# Minibinder replacements against an orphan protein from Gammaproteobacteria

The target was an orphan protein from Gammaproteobacteria, possibly a single domain of it.

Target sequence: MTQQQNSEAEKIELEHQAAKLFMRWYEHDTGKQIRHLWHNKPIKPDVSCRFEGARLDIEVAHLYGSEQEAMQILGRELSEQTRYELHQLQAVSDPHSRLLSALNRILASKASKHYKTKRVWLLIRNAHPAWSTDEIRALQHNIEVPVDHPFEQIWILGDFQGHTGIVQLYP

Starting minibinder sequence: MSAAQIRAYIRTLRRRLRDTRRYVREERAADGNNSLTLRILIRHARFVEELIRPSQERLRAMQ

All structures and binding outcomes described here were computed rather than measured.

## Round 1: Arg39Leu

Next to the starting design, the first parent, the Arg39Leu variant was predicted to bind worse. Arg39, in the binder's second helix, had formed a salt bridge with target Glu10. Leucine still rested against that glutamate but offered no countercharge, which probably explained the loss.

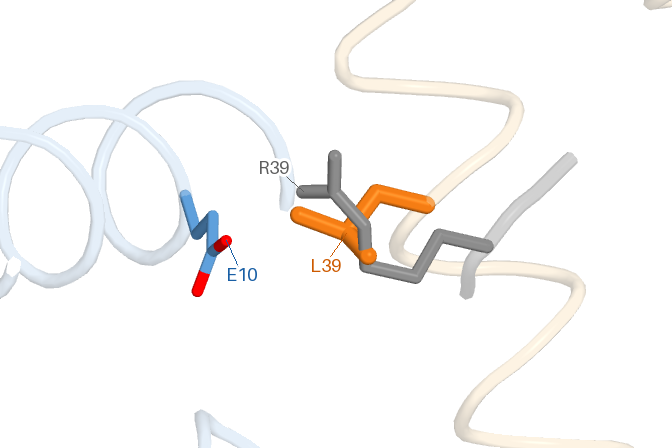
Arg39Leu beside target Glu10, with the old side chain in gray, the new one in orange and target residues in blue. Here and below, any dashes link polar atoms that lie close in one sampled model; the description keeps to bonds found in a majority of the models.

## Round 2: Arg16Phe

Arg16Phe, when placed in the parent, sharply weakened predicted binding. Arg16, in the binder's first helix, had lain against target Pro129 and hydrogen-bonded to its backbone. Phenylalanine cannot donate that bond, and its rigid ring may have fitted poorly against this target loop. The variant could not be positioned reliably, so its contacts remained unknown.

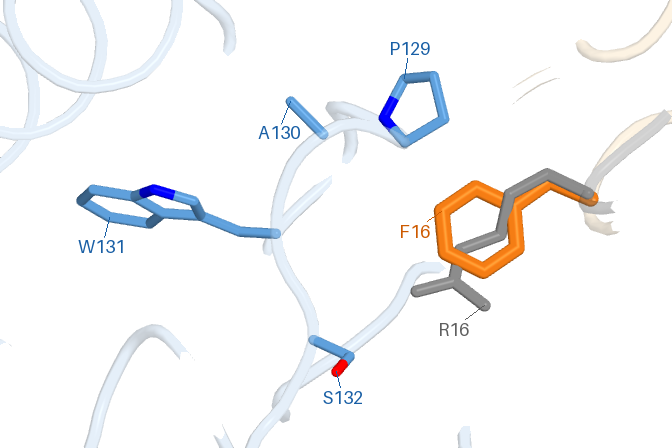
Arg16Phe laid onto the parent's pose, with target Pro129, Ala130, Trp131 and Ser132.

## Round 3: Tyr23Phe and Glu50Leu

With Tyr23Phe and Glu50Leu, the complex was expected to form about as readily as the parent's. In the binder's first helix, phenylalanine kept the tyrosine's packing against target Gln161 and His163 but lost its hydrogen bond to His163. In the second helix, Glu50 had only grazed target Gln72 and Gln90, and leucine grazed Gln72 alone. Neither polar group appeared essential, and the parent was retained.

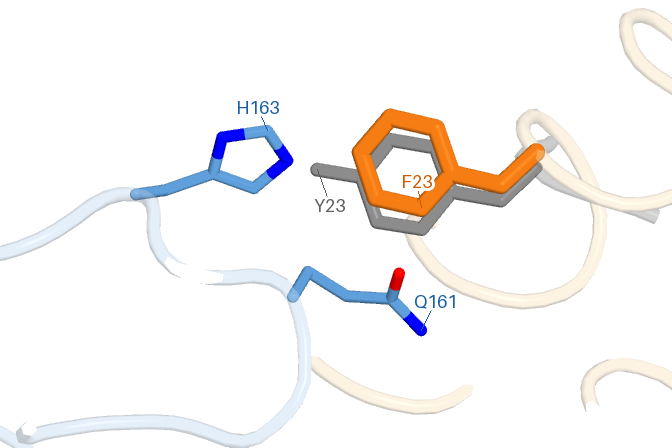
Tyr23Phe with target Gln161 and His163.

## Round 4: Glu57Tyr

The Glu57Tyr variant was predicted to bind about as well as the parent and was not adopted. Glu57, late in the binder's second helix, had hydrogen-bonded to target His87, whereas tyrosine found no lasting partner. The bond was presumably worth little, as is common where water competes for polar groups.

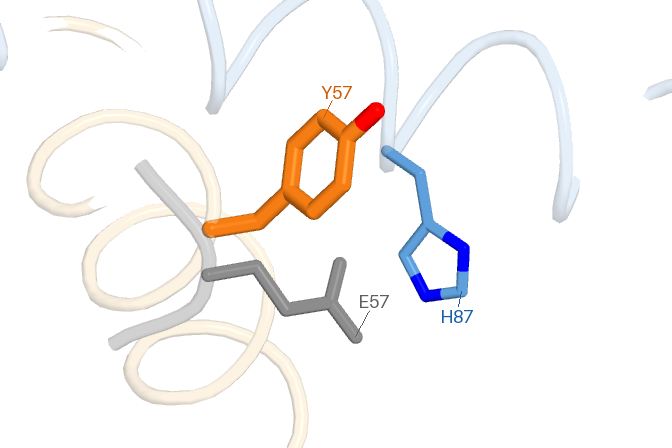
Glu57Tyr with target His87.

## Round 5: Phe47Ser

Placing Phe47Ser in the parent shifted modelled binding unfavorably. From the middle of the binder's second helix, Phe47 had packed against target Glu69, Gln72, Ile73, His128 and Pro129. Serine made only a hydrogen bond to Gln72, and the bond from binder Glu57 to target His87 also disappeared. A small polar side chain probably left too much of this pocket empty.

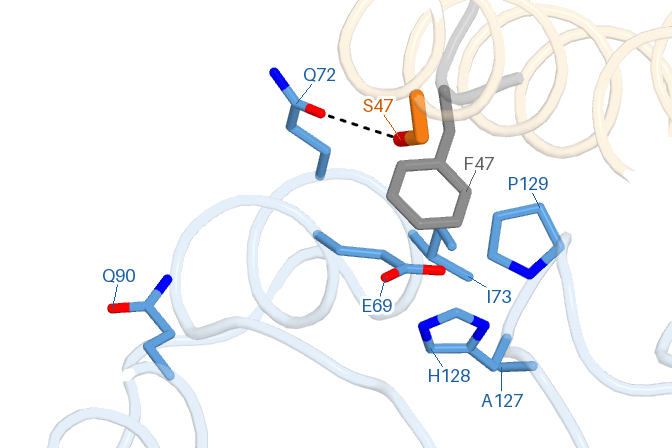
Phe47Ser among target Glu69, Gln72, Ile73, His128 and Pro129.

## Round 6: Arg16Trp

After Arg16Trp, the complex was predicted to form far less readily. The first-helix arginine's contacts with target Pro129 were again given up, and no dependable binding arrangement emerged. Tryptophan can donate a hydrogen bond, unlike phenylalanine, so the shared result suggested that the site needed arginine's flexible reach or charge, or had no room for a ring.

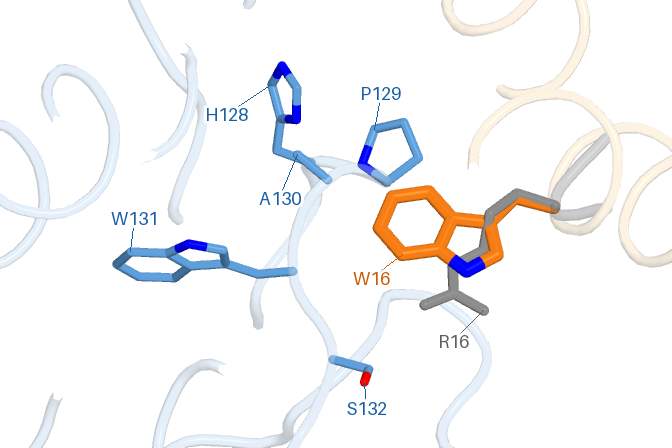
Arg16Trp laid onto the parent's pose, with the target segment from His128 to Ser132.

## Round 7: Tyr23His

Compared with the parent, the Tyr23His variant bound about equally well in the prediction. The smaller ring, on the binder's first helix, still lay against target Gln161 and His163, and hydrogen-bonded to Gln161 instead of His163. As in round 3, ring packing appeared to matter more than any particular bond. The parent stayed unchanged.

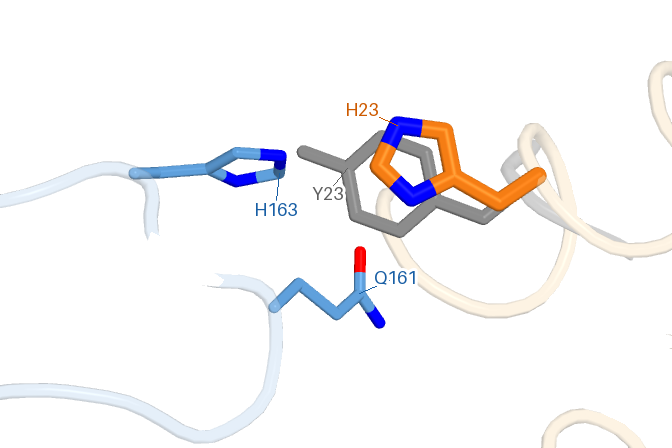
Tyr23His with target Gln161 and His163.

## Round 8: Leu36Val and Arg39Lys

Leu36Val and Arg39Lys, both early in the binder's second helix, left predicted binding about where it was and were not kept. Valine preserved the leucine's packing against target Glu10 and Glu13, while lysine traded the salt bridge for a faint contact with Glu10. Set beside round 1, this suggested that a positive charge near these glutamates could suffice without a close ion pair.

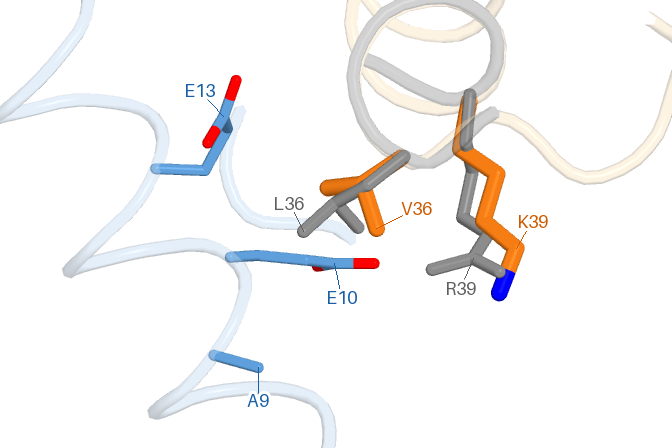
Leu36Val and Arg39Lys with target Ala9, Glu10 and Glu13.

## Round 9: Phe47Leu

With Phe47Leu, the complex was expected to form more readily, and this variant became the parent. Leucine kept the second helix against target Ile73, His128 and Pro129 while giving up Glu69 and Gln72. Binder Arg43 gained hydrogen bonds to the backbone of target Ile73 and Leu74, and binder Leu36 reached target Leu14, although binder Leu13 and Leu51 left target Pro129. Leucine may have filled the pocket's nonpolar part, as serine could not, while letting the helix settle better than phenylalanine did.

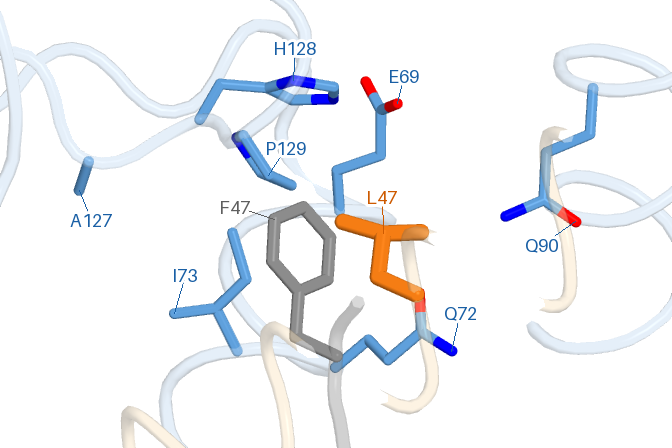
Phe47Leu among target Glu69, Gln72, Ile73, His128 and Pro129.

## Round 10: Leu13Ala

Next to the new parent, the Leu13Ala variant was predicted to bind far worse. Neither side chain at this first-helix position touched the target consistently, so direct contacts did not explain the result. The binder shifted, however, and its Arg16 lost both the backbone bond to target Pro129 and a salt bridge with target Glu135. Leucine's bulk may have supported the helices and thereby positioned that arginine.

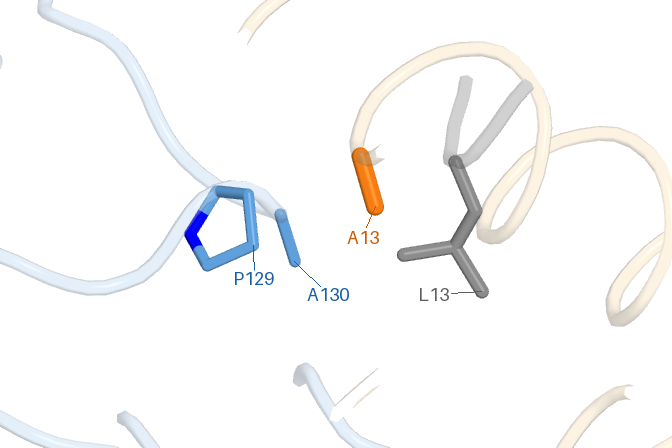
Leu13Ala near target Pro129 and Ala130.

## Round 11: Leu51Phe

Leu51Phe, when introduced into the parent, lowered predicted binding. Leu51, in the binder's second helix, had contacted target Gln90, and phenylalanine additionally reached Glu69, His128 and Pro129. Meanwhile, binder Arg43 lost its hold on target Ile73, and binder Leu36 left target Leu14. The ring's extra contacts plausibly came at the expense of the fit along the rest of the helix.

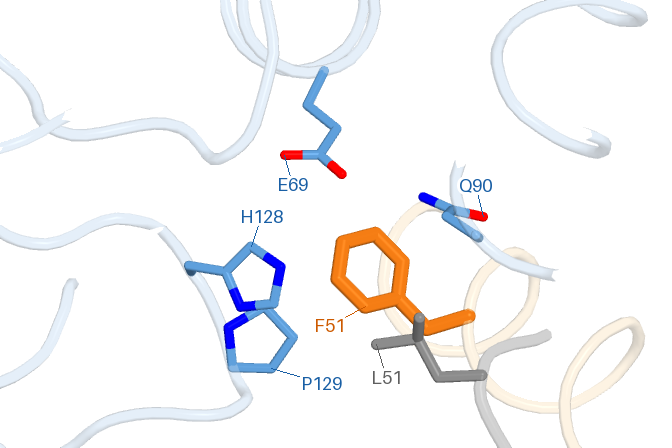
Leu51Phe with target Glu69, Gln90, His128 and Pro129.

## Round 12: Glu27His and Arg43Lys

When the binder underwent Glu27His and Arg43Lys, the modelled complex formed far less readily. In the first helix, Glu27 had brushed target Gln161, and histidine made no persistent contact. In the second, Arg43 had lain along target Ile73, Leu74 and Gly75, bonding to the backbone of the first two; lysine instead paired with target Glu10. The binder moved, and its Arg16 lost the salt bridge to target Glu135. Lysine's redirection may have contributed, but the replacements were not separated.

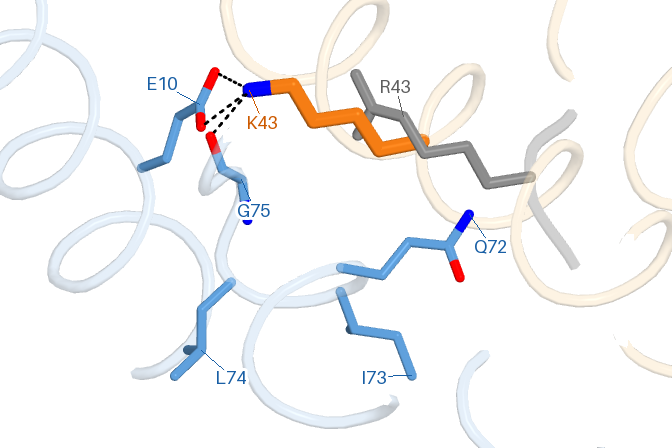
Arg43Lys with target Glu10, Gln72, Ile73, Leu74 and Gly75.

## Round 13: Tyr23Leu and Leu47Asp

Relative to the parent, the variant with Tyr23Leu and Leu47Asp was predicted to bind worse. The first-helix tyrosine had packed against target His163, whereas leucine only skimmed Gln161 and His163. In the second helix, aspartate replaced the packing against target Ile73, His128 and Pro129 with a negative charge near target Glu69. Binder Arg16 also left target Pro129. Repulsion and lost nonpolar contact were plausible causes, though neither replacement was tested alone.

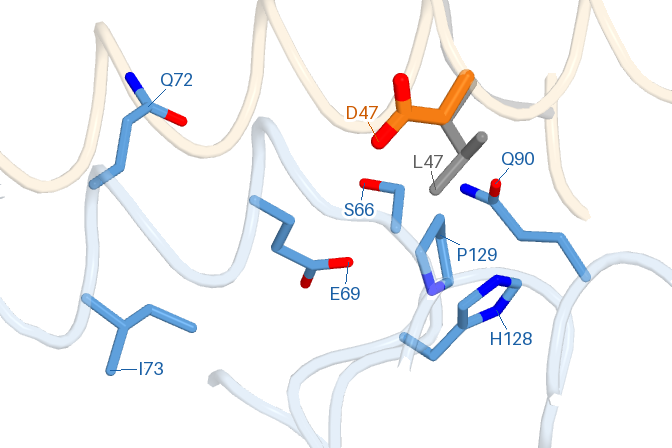
Leu47Asp among target Glu69, Gln72, Ile73, His128 and Pro129.

## Round 14: Glu50Gln and Pro54Leu

Glu50Gln and Pro54Leu together shifted predicted binding favorably, and both entered the parent. Along the binder's second helix, glutamine kept the glutamate's hydrogen bond to target Gln72 and added one to Gln90. Leucine extended the proline's contact with target Ala91 to His87 and Gln90, and binder Arg58 engaged target Val92 and the Ser93 backbone. Removing proline may have regularized the helix, and an amide can both donate and accept hydrogen bonds, but the individual contributions were unresolved.

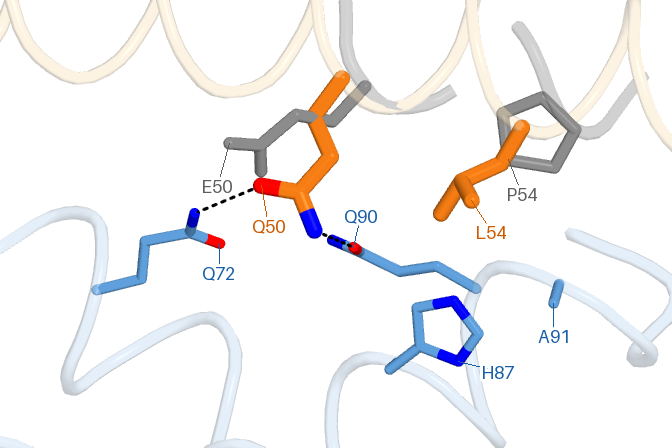
Pro54Leu and Glu50Gln with target Gln72, His87, Gln90 and Ala91.

## Round 15: Thr20Ile

With Thr20Ile, the complex was predicted to form more readily, and the replacement was carried forward. Thr20, in the binder's first helix, had no stable target contact, and isoleucine only just reached target Pro129. Packing against target Ala130 passed from binder Tyr9 to Leu13. These small changes did not readily explain the gain; better packing between the binder's helices was one possibility.

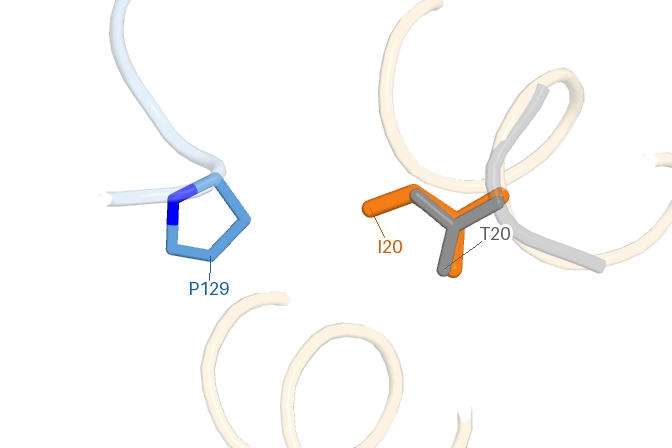
Thr20Ile near target Pro129.

## Round 16: Arg43Met and Val48Met

Next to the parent, the variant with Arg43Met and Val48Met was expected to bind about equally well and was not adopted. In the binder's second helix, Met43 kept the arginine's packing against target Ile73 but lost the backbone bond and the contacts with Leu74 and Gly75. Met48 added target Ala130 to the valine's contact with Pro129. Either the changes offset each other or both were minor, so the loss in round 12 could not simply be assigned to missing backbone bonds.

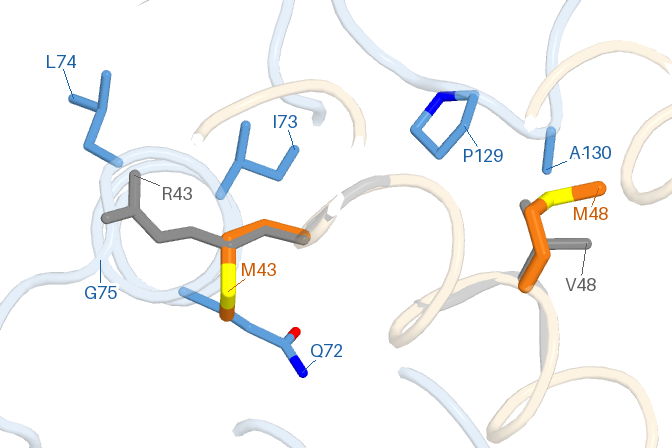
Arg43Met and Val48Met with target Gln72 to Gly75, Pro129 and Ala130.

## The resulting design

The best design came from round 15 and carried Thr20Ile, Phe47Leu, Glu50Gln and Pro54Leu. It was predicted to bind far better than the starting design, with a confidently modelled interface.

Final minibinder sequence: MSAAQIRAYIRTLRRRLRDIRRYVREERAADGNNSLTLRILIRHARLVEQLIRLSQERLRAMQ

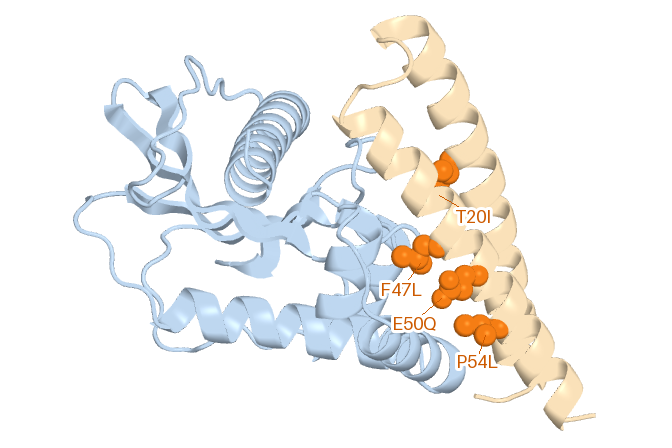
The final complex, with the target in pale blue, the binder in pale orange and side chains that differ from the start as orange spheres.

## What the predictions favored for this target

The interface centered on target Ile73 and the loop around Pro129, met by binder His44, Leu47 and Val48. The predictions favored a medium-sized nonpolar side chain at binder position 47, and leucine over phenylalanine at 51. Binder Gln50 and Leu54 were favored as a pair against target Gln90 and Ala91. Farther along the interface, binder Leu36 and Ile40 covered target Leu14, with Ile40 also meeting Phe160, and a positive charge at binder position 39 suited target Glu10.

On the binder's first helix, the predictions favored arginine at 16, which in the final design bonded to target Ser132 and Glu135, along with leucine at 13 and isoleucine at 20 despite their sparse target contacts. Several rings were tolerated at 23, and the hydrogen bond from 57 was dispensable.

The binder changes to avoid were large aromatics at 16, alanine at 13, leucine at 39, serine at 47 and phenylalanine at 51. Aspartate at 47, near target Glu69, and lysine at 43 were also suspect, although each was tested only alongside another replacement.